# Fitting an antibody to the surface of ArsD

How does an antibody cover exposed hydrophobic side chains while satisfying the carboxylates and backbone groups right beside them? That was the chemical problem posed by a patch of helices and loops on ArsD, the arsenite efflux transporter metallochaperone from an unclassified Clostridium.

The target sequence, possibly one domain of the protein, was: MISVEIFETVTCCSGGLDKELLRVSSAINNLKQEGIAITRHNLSKDPQAFIDNKIINEYIQANGIEDLPITIVNDKIVKLDQYPTLSDFSEWFEITIDASSEESSGEGCSCGCK

The starting antibody Fv was: VH: QVQLQQSGPGLVKPSQTLSLTCTVAGGSISSSSYWWSWIRQPAGKGLEWIGRIYYSGSTNYNPSLKSRVTISVDTSKNQFSLRLSSVTAEDTAVYYCARDKYVKKANIFWMDVWGKGTTVTVSS VL: AIRMTQSPSSLSASVGDRVTITCQASQDVDVELNWYQQKPGKAPKLLIYVVVFLATGVPSRFSGSGFGTDFTFTISSLQPEDIATYYCQQTFTDLPTFGQGTKLEIK

This is the structural model for those sequences.
């Protein structure tokens, strides 16, 4: 079983929506409906996860949090400062993802804004 | 290794303007990754944030001091400065400058480098 | 302005003790909470940023936790060099505020 974890920072909505965040969230929801689970750790909801994961903790100790979001696949960092694409998900899970399913099923941002 | 070097007079008379300068050594003040803050601490008391400046000239000020405070940046000298007008004895404190690490995409801050402080006494 | 209240205001502990300091915000500050150490006669020094992350060079005996309004700072095994006043700071608003401080002494 392949493990995919996304570590992401506090997201602020001031000034507009992040279209890539919306696309990724929709893609993850679609994958969940296909029985594929991707773990997300949001700094605002789960800061302890960033300490508990040895790989992320060591990375942040050396580099700070500026490269979030960070994606780990099977205990290796594979994405820095960007979210995975549908192509990435297709490759990691060895599946074909229908491009037409990229349409968002959710509404806009739900982050806490200042 | 970045260091903050503070300068300015330690004694100021009431009603005058307090003027302090902080010089950035071992790094550049012109960075999108940092704001530059002033903080003060009266003897035996806690920390009070005064304000901060970005290298572009953008500022945020403590509303309680805003009418009397000007923070400025001179990128050519790698310096930022504090001016506090119409001082009284209540402005007697140790004044610190600090580098305020800024993560723009999360709009969060922490002060990762501090100056050694300048003791300022307001007295006749 | 967001008021930050630390507890206790002062404490004494023995070398090797586990020390816990709390910080309570008057409103939700999410995870925008930092901890600073100030030794007598010195400038403050960053220990922990964003609730949980140790600043460079900070020993692992220091840790933080919490979110929202309730935050905890812990020294797992107190050392003599940890004598200081400790401050929390929120940065959730564009008026950052500090707690009143917790003075830590060795018995």
């Amino acid at each position: 079983m392949i493990s995919v974890e996304i570590f992401e920072t506090v997201t602020c909505c001031s000034g507009g929506l992040d279209k890539e965040l919306l696309r990724v969230s929709s893609a993850i929801n679609n994958l969940k409906q296909e029985g594929i689970a991707i773990t997300r750790h949001n700094l605002s909801k789960d800061p302890q996860a960033f300490i508990d994961n040895k790989i992320i903790n060591e990375y942040i100790q050396a580099n700070g949090i500026e490269d979030l979001p960070i994606t780990i696949v099977n205990d290796k960092i594979v994405k820095l400062d960007q979210y995975p694409t549908l192509s990435d998900f297709s490759e990691w899970f060895e599946i074909t993802i229908d491009a037409s399913s990229e349409e968002s099923s959710g509404e806009g941002c739900s982050c806490g804004c200042k | 290794q970045v260091q903050l070097q503070q300068s300015g007079p330690g004694l100021v008379k009431p009603s005058q303007t307090l003027s302090l300068t902080c010089t950035v050594a071992g790094g550049s003040i012109s960075s999108s990754s940092y704001w530059w803050s002033w903080i003060r601490q009266p003897a035996g008391k806690g920390l009070e944030w005064i304000g901060r400046i970005y290298y572009s000239g953008s500022t945020n000020y403590n509303p309680s001091l805003k009418s009397r405070v000007t923070i400025s940046v001179d990128t050519s000298k790698n310096q930022f400065s504090l001016r506090l007008s119409s001082v009284t004895a209540e402005d007697t404190a140790v004044y610190y400058c600090a580098r305020d690490k800024y993560v723009k995409k999360a709009n969060i801050f922490w002060m990762d480098v501090w100056g050694k402080g300048t003791t300022v006494t307001v007295s006749s | 302005a967001i008021r930050m209240t630390q507890s206790p205001s002062s404490l004494s502990a023995s070398v090797g003790d586990r020390v816990t300091i709390t910080c309570q915000a008057s409103q939700d500050v999410d995870v925008e909470l930092n901890w600073y150490q100030q030794k007598p006669g010195k400038a403050p020094k960053l220990l922990i940023y964003v609730v949980v992350f140790l600043a460079t060079g900070v020993p692992s005996r220091f840790s933080g936790s919490g979110f929202g309004t309730d935050f905890t700072f812990t020294i797992s095994s107190l050392q003599p060099e940890d004598i200081a006043t400790y401050y929390c700071q929120q940065t959730f608003t564009d008026l950052p505020t500090f707690g009143q401080g917790t003075k830590l002494e060795i018995k």

All structures were predicted, and each replacement's effect was inferred from the modelled interface, not measured. Each mutant was made from the incumbent, the best design so far, and compared with it. Antibody residues are marked VH or VL, unmarked residues are the target's, and numbering is sequential along each chain.

## VH V103I

We began in CDR-H3 with VH V103I, which left predicted binding essentially unchanged. Valine rested against Ile65 and Glu66, and so did the slightly larger isoleucine. A new contact between VL Phe67 and Ser44 brought no evident benefit, so valine stayed.

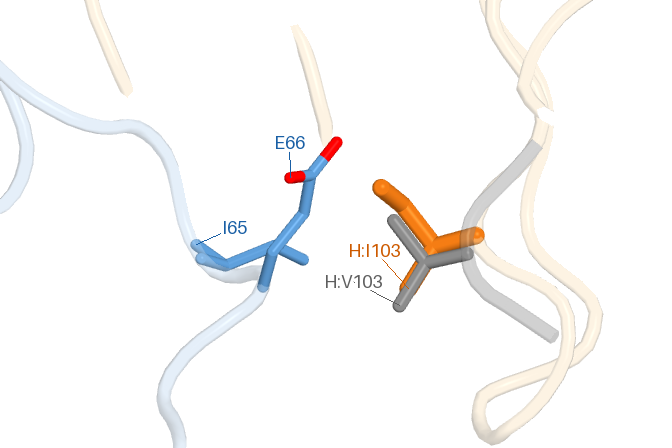
VH V103I is shown beside Ile65 and Glu66, with the old side chain gray, the new one orange and target residues blue. Here and below, any dashes link polar atoms that lie close in one sampled model; the text counts only contacts that most of the models share.

## VL F92W

With VL F92W, in CDR-L3, predicted affinity decreased. Phenylalanine had lain against Lys114 and hydrogen-bonded to it through its own backbone. Tryptophan only grazed that lysine, perhaps because the larger ring could not settle in the same place.

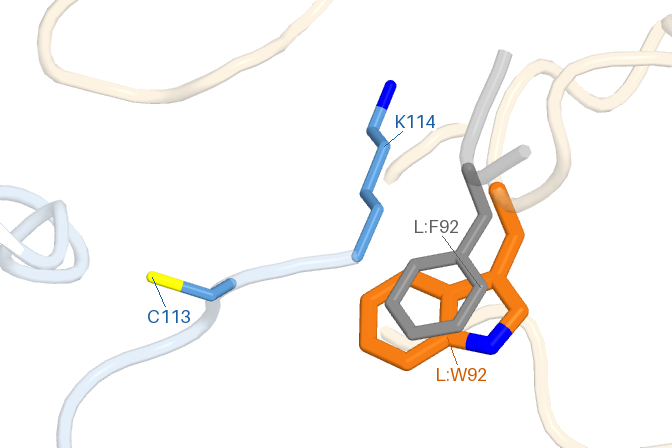
VL F92W is shown with the target's Cys113 and Lys114.

## VH A106Y

The calculation was indifferent to VH A106Y, in CDR-H3. Where alanine had hardly reached Thr9, tyrosine contacted Thr9 and Leu68, hydrogen-bonded to the Leu68 backbone, and bonded through its own backbone to Lys114. VL Phe67 also met Lys45.

Why no gain? Losses elsewhere may have cancelled it: VH Lys105 gave up its hydrogen bond to the Glu66 backbone, VH Trp110 its contact with Ile65, and VL Asp30 its packing against Ser44.

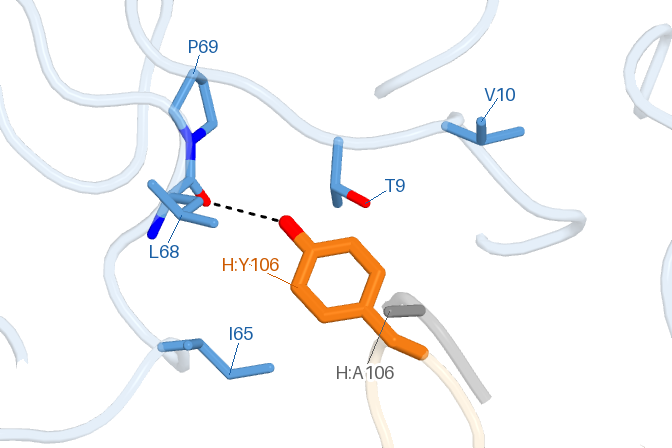
VH A106Y appears among target residues including Thr9, Ile65 and Leu68.

## VL V31L

Predicted binding was far weaker with VL V31L. This CDR-L1 valine had nestled among Leu43, Ser44 and Pro47, and with leucine the complex could not be modelled reliably. The space probably suited a short side chain and had no room for a longer one.

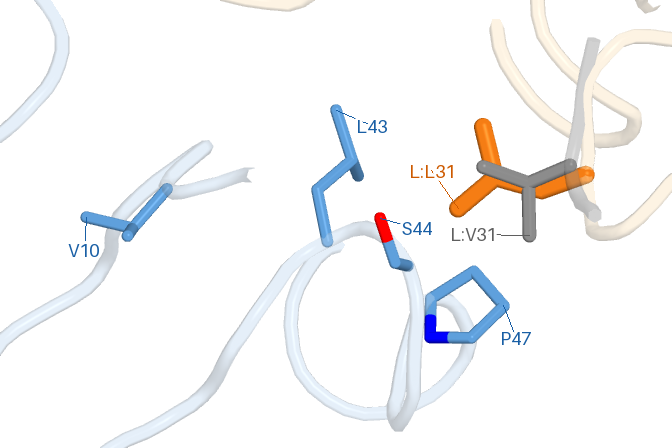
VL V31L is shown with the target's Val10, Leu43, Ser44 and Pro47.

## VL V50Y

In CDR-L2, VL V50Y was strongly disfavored by the calculation. Valine had made a hydrophobic contact with Leu43, whereas the mutant had no dependable placement on the target. Crowding by the large ring was a plausible cause.

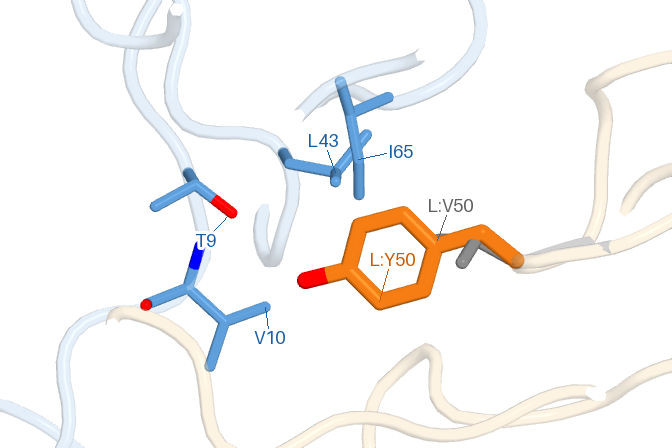
VL V50Y is laid onto the earlier design's pose, near the target's Thr9, Val10, Leu43 and Ile65.

## VL V50I

At the same position, VL V50I sharply reduced predicted binding. Isoleucine kept the branching and nonpolar character with which valine had met Leu43, yet the docking again became uncertain. Together, the two mutants suggested a size limit that even one extra carbon exceeded.

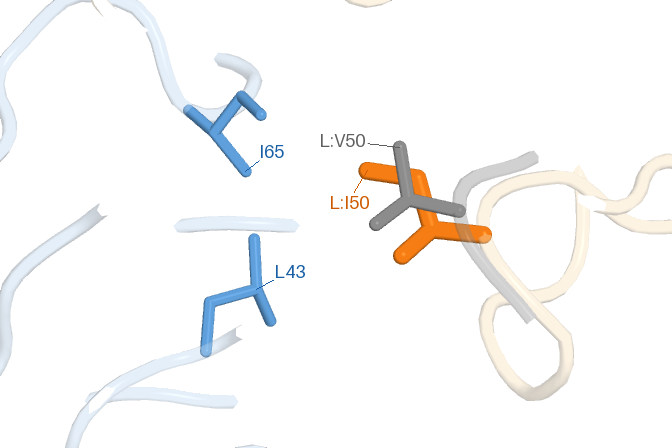
VL V50I appears beside the target's Leu43 and Ile65.

## VH K105N

Predicted affinity fell steeply with VH K105N. This CDR-H3 lysine had formed a salt bridge with Asp81 and hydrogen bonds to the backbone of Glu66 and Leu68. The mutant gave no trustworthy complex, presumably because asparagine had neither the reach nor the charge to maintain that network.

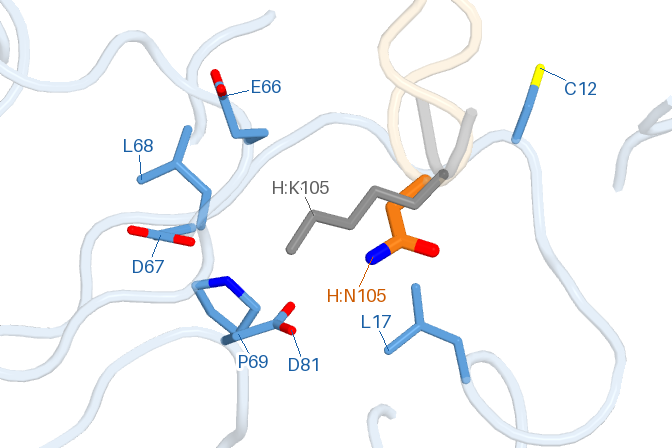
VH K105N is shown with target residues including Glu66, Leu68 and Asp81.

## VL V52P

VL V52P, in CDR-L2, made little difference to predicted binding. Proline, compact and nonpolar like valine, covered the same Pro47 and Ile51, while VH Ile108 picked up a contact with Val10. The replacement was tolerated but was not carried forward.

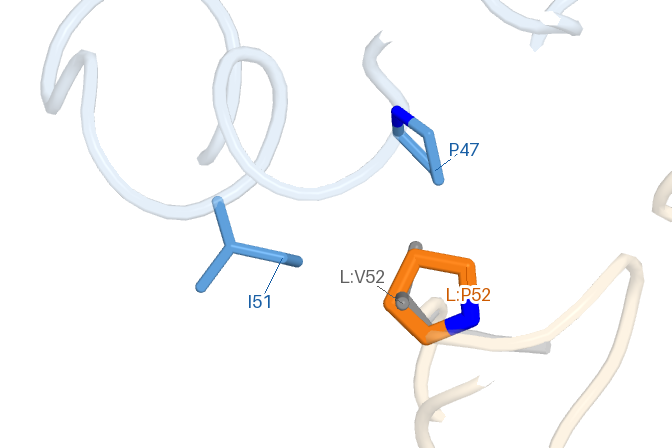
VL V52P appears beside the target's Pro47 and Ile51.

## VL Y49F

The framework replacement VL Y49F weakened predicted binding. Tyrosine had only brushed Ile60, Gly64 and Ile65, yet removing its hydroxyl left the binding arrangement in doubt. Such faint contacts did not explain the loss.

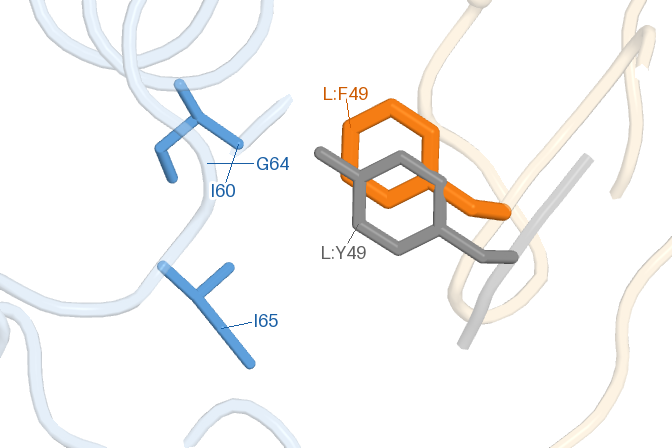
VL Y49F is shown with the target's Ile60, Gly64 and Ile65.

## VL V52K

A large decrease in predicted affinity followed VL V52K. Valine had sat on Pro47 and Ile51, and with lysine no convincing complex emerged. Since proline had been accepted, the likely difficulty was placing a long, charged side chain on a hydrophobic helix surface.

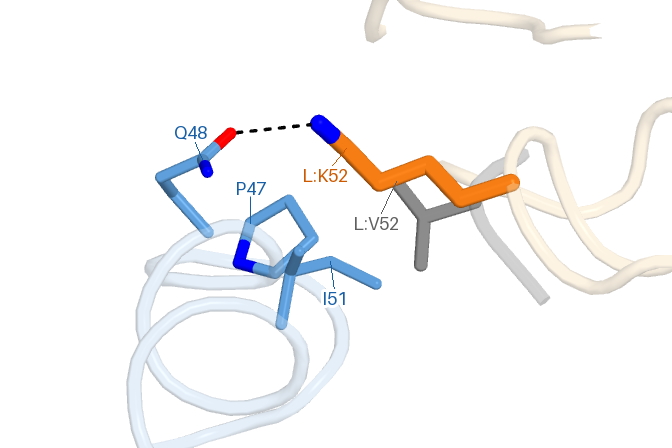
VL V52K appears with the target's Pro47, Gln48 and Ile51.

## VH S33N

Predicted binding held about level with VH S33N, in CDR-H1. Serine had been at the very edge of contact with Glu66, and asparagine made no consistent contact at all. Neither seemed to contribute much, and the incumbent stood.

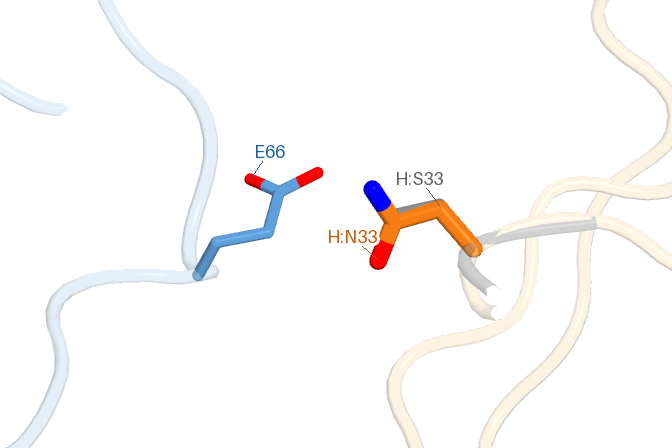
VH S33N is shown with the target's Glu66.

## VL Y49L

Back in the framework, VL Y49L greatly reduced predicted binding. Tyrosine's glancing contacts with Ile60, Gly64 and Ile65 gave way to an uncertain complex. Leucine fared worse than phenylalanine had, so both ring and hydroxyl may have mattered, possibly by supporting the neighboring antibody loops.

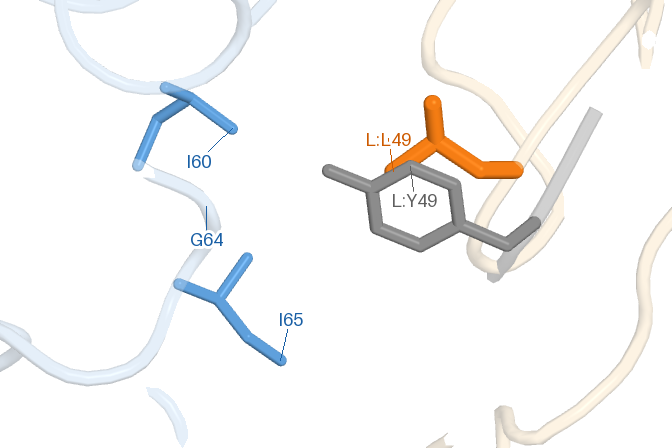
VL Y49L appears beside the target's Ile60, Gly64 and Ile65.

## VH A106F

With VH A106F, predicted affinity increased. In place of alanine's marginal touch on Thr9, the ring pressed against Thr9, Ile65 and Leu68. As with tyrosine, VL Phe67 gained Lys45 and VL Asp30 lost its packing against Ser44, but this time VH Lys105 and VH Trp110 kept their contacts.

Without a hydroxyl to accommodate, the ring apparently filled the space with less disturbance to its neighbors. This mutant became the incumbent.

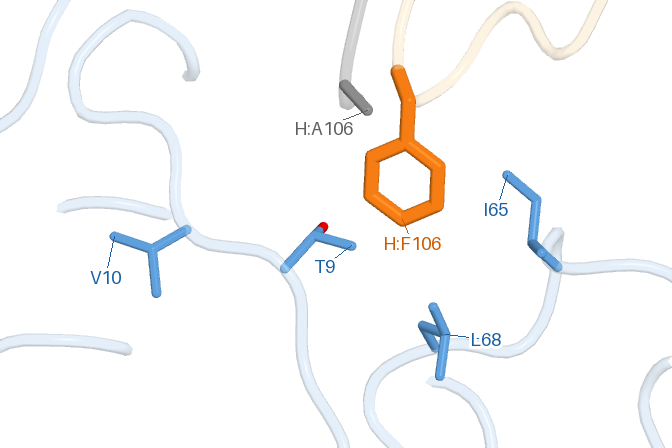
VH A106F is shown among the target's Thr9, Val10, Ile65 and Leu68.

## VL F53L

On that background, VL F53L made predicted binding much weaker. The CDR-L2 phenylalanine had occupied a hydrophobic cluster of Leu43, Phe50, Ile51, Ile60 and Ile65, and the mutant could not be placed with confidence. Leucine was also nonpolar, but probably lacked the breadth to span the cluster.

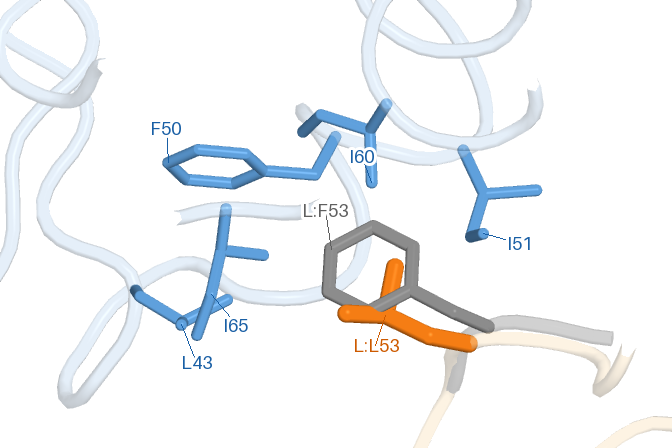
VL F53L appears among the target's Leu43, Phe50, Ile51, Ile60 and Ile65.

## VL E32S

The calculation favored VL E32S, in CDR-L1. Glutamate had formed a salt bridge with Lys114, while serine had no lasting target contact, and the backbone hydrogen bond from VH Asn107 to Lys114 disappeared too.

Lost contacts alone could not explain a gain. Perhaps holding Lys114, the last residue of a probably flexible tail, cost more than it returned. The replacement joined VH A106F in the incumbent.

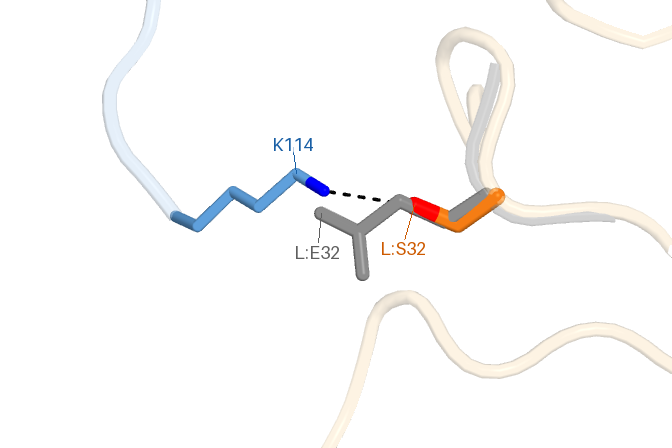
VL E32S is shown with the target's Lys114.

## VL V52Y

Predicted binding was reduced by VL V52Y. Tyrosine kept valine's contact with Pro47 but exchanged Ile51 for Leu43. Elsewhere, VL Val50 gained Ile65 and VL Phe67 gained Ser44, while VH Val103 lost Ile65, VL Val31 lost Leu43, and VL Asp30 lost its hydrogen bond to Ser44. The bulky ring seemed to have nudged the wider interface out of register.

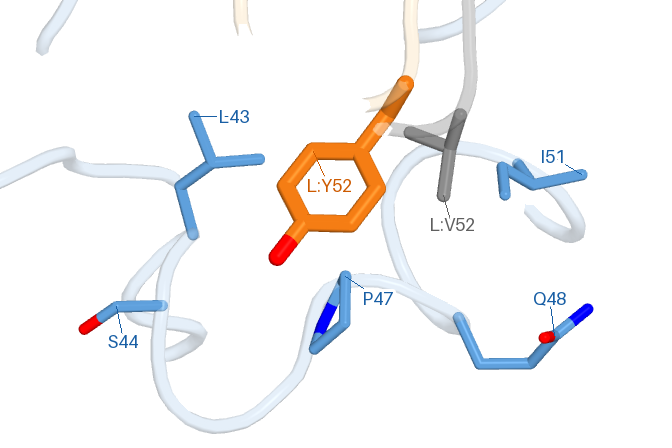
VL V52Y appears with target residues including Leu43, Pro47 and Ile51.

## VH I108M

VH I108M, in CDR-H3, improved predicted binding and was kept. Isoleucine and methionine both merely skimmed Ile65, so the contacts offered no explanation. An unbranched, more flexible side chain may have let the loop settle more comfortably.

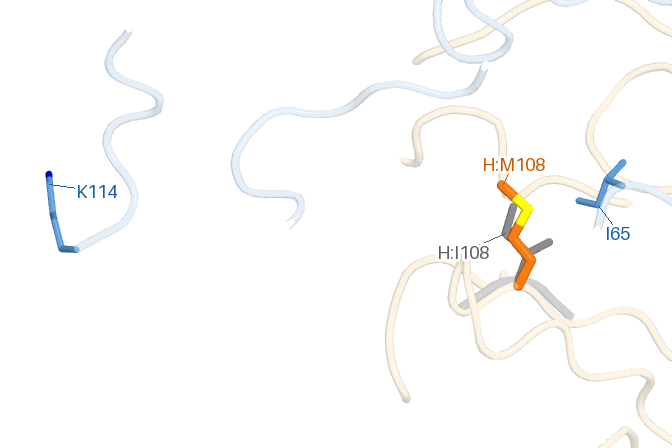
VH I108M is shown with the target's Ile65 and Lys114.

## VH A106F/I108M with VL E32S

The best design overall combined VH A106F/I108M with VL E32S. Its predicted binding was far stronger than that of the starting antibody, and its interface was modelled with confidence.

Its sequence was: VH: QVQLQQSGPGLVKPSQTLSLTCTVAGGSISSSSYWWSWIRQPAGKGLEWIGRIYYSGSTNYNPSLKSRVTISVDTSKNQFSLRLSSVTAEDTAVYYCARDKYVKKFNMFWMDVWGKGTTVTVSS VL: AIRMTQSPSSLSASVGDRVTITCQASQDVDVSLNWYQQKPGKAPKLLIYVVVFLATGVPSRFSGSGFGTDFTFTISSLQPEDIATYYCQQTFTDLPTFGQGTKLEIK

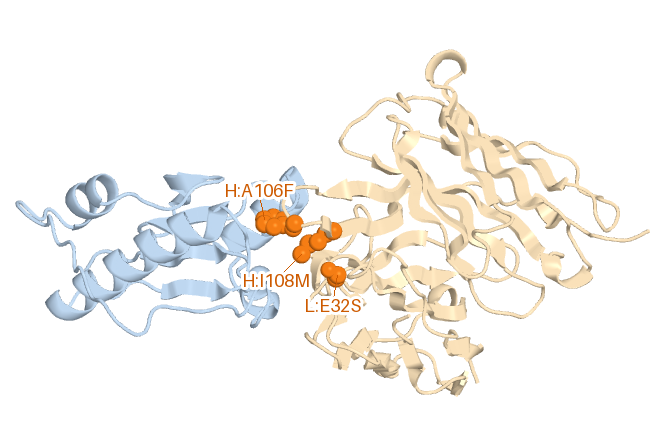
The whole final complex is shown with the target pale blue, the antibody pale orange and the side chains that differ from the start as orange spheres.

So what did this target want? On the side facing its helices, the predictions favored a close hydrophobic fit: an aromatic ring at VL Phe53 in the cluster around Phe50 and Ile51, and short side chains at VL Val31 and VL Val50 against Leu43. VL position 52 called for something compact and nonpolar, either valine or proline, and VL Tyr49 was best left intact.

Along the target's loops, they favored a long, positive side chain at VH Lys105, reaching Asp81 and the nearby backbone, and a plain aromatic ring at VH Phe106 against Thr9, Ile65 and Leu68. The salt bridge from VH Lys101 to Glu66 and the contact of VH Trp110 with Ile65 were also present, though neither antibody position was varied. Serine at VL 32 and methionine at VH 108 were preferred for less clear reasons, and a salt bridge to Lys114 was dispensable.

The things to avoid, by these predictions, were extra bulk at VL 31, 50, 52 or 92, a lysine against Pro47 and Ile51, and the loss of either the ring of VL Phe53 or the charged reach of VH Lys105.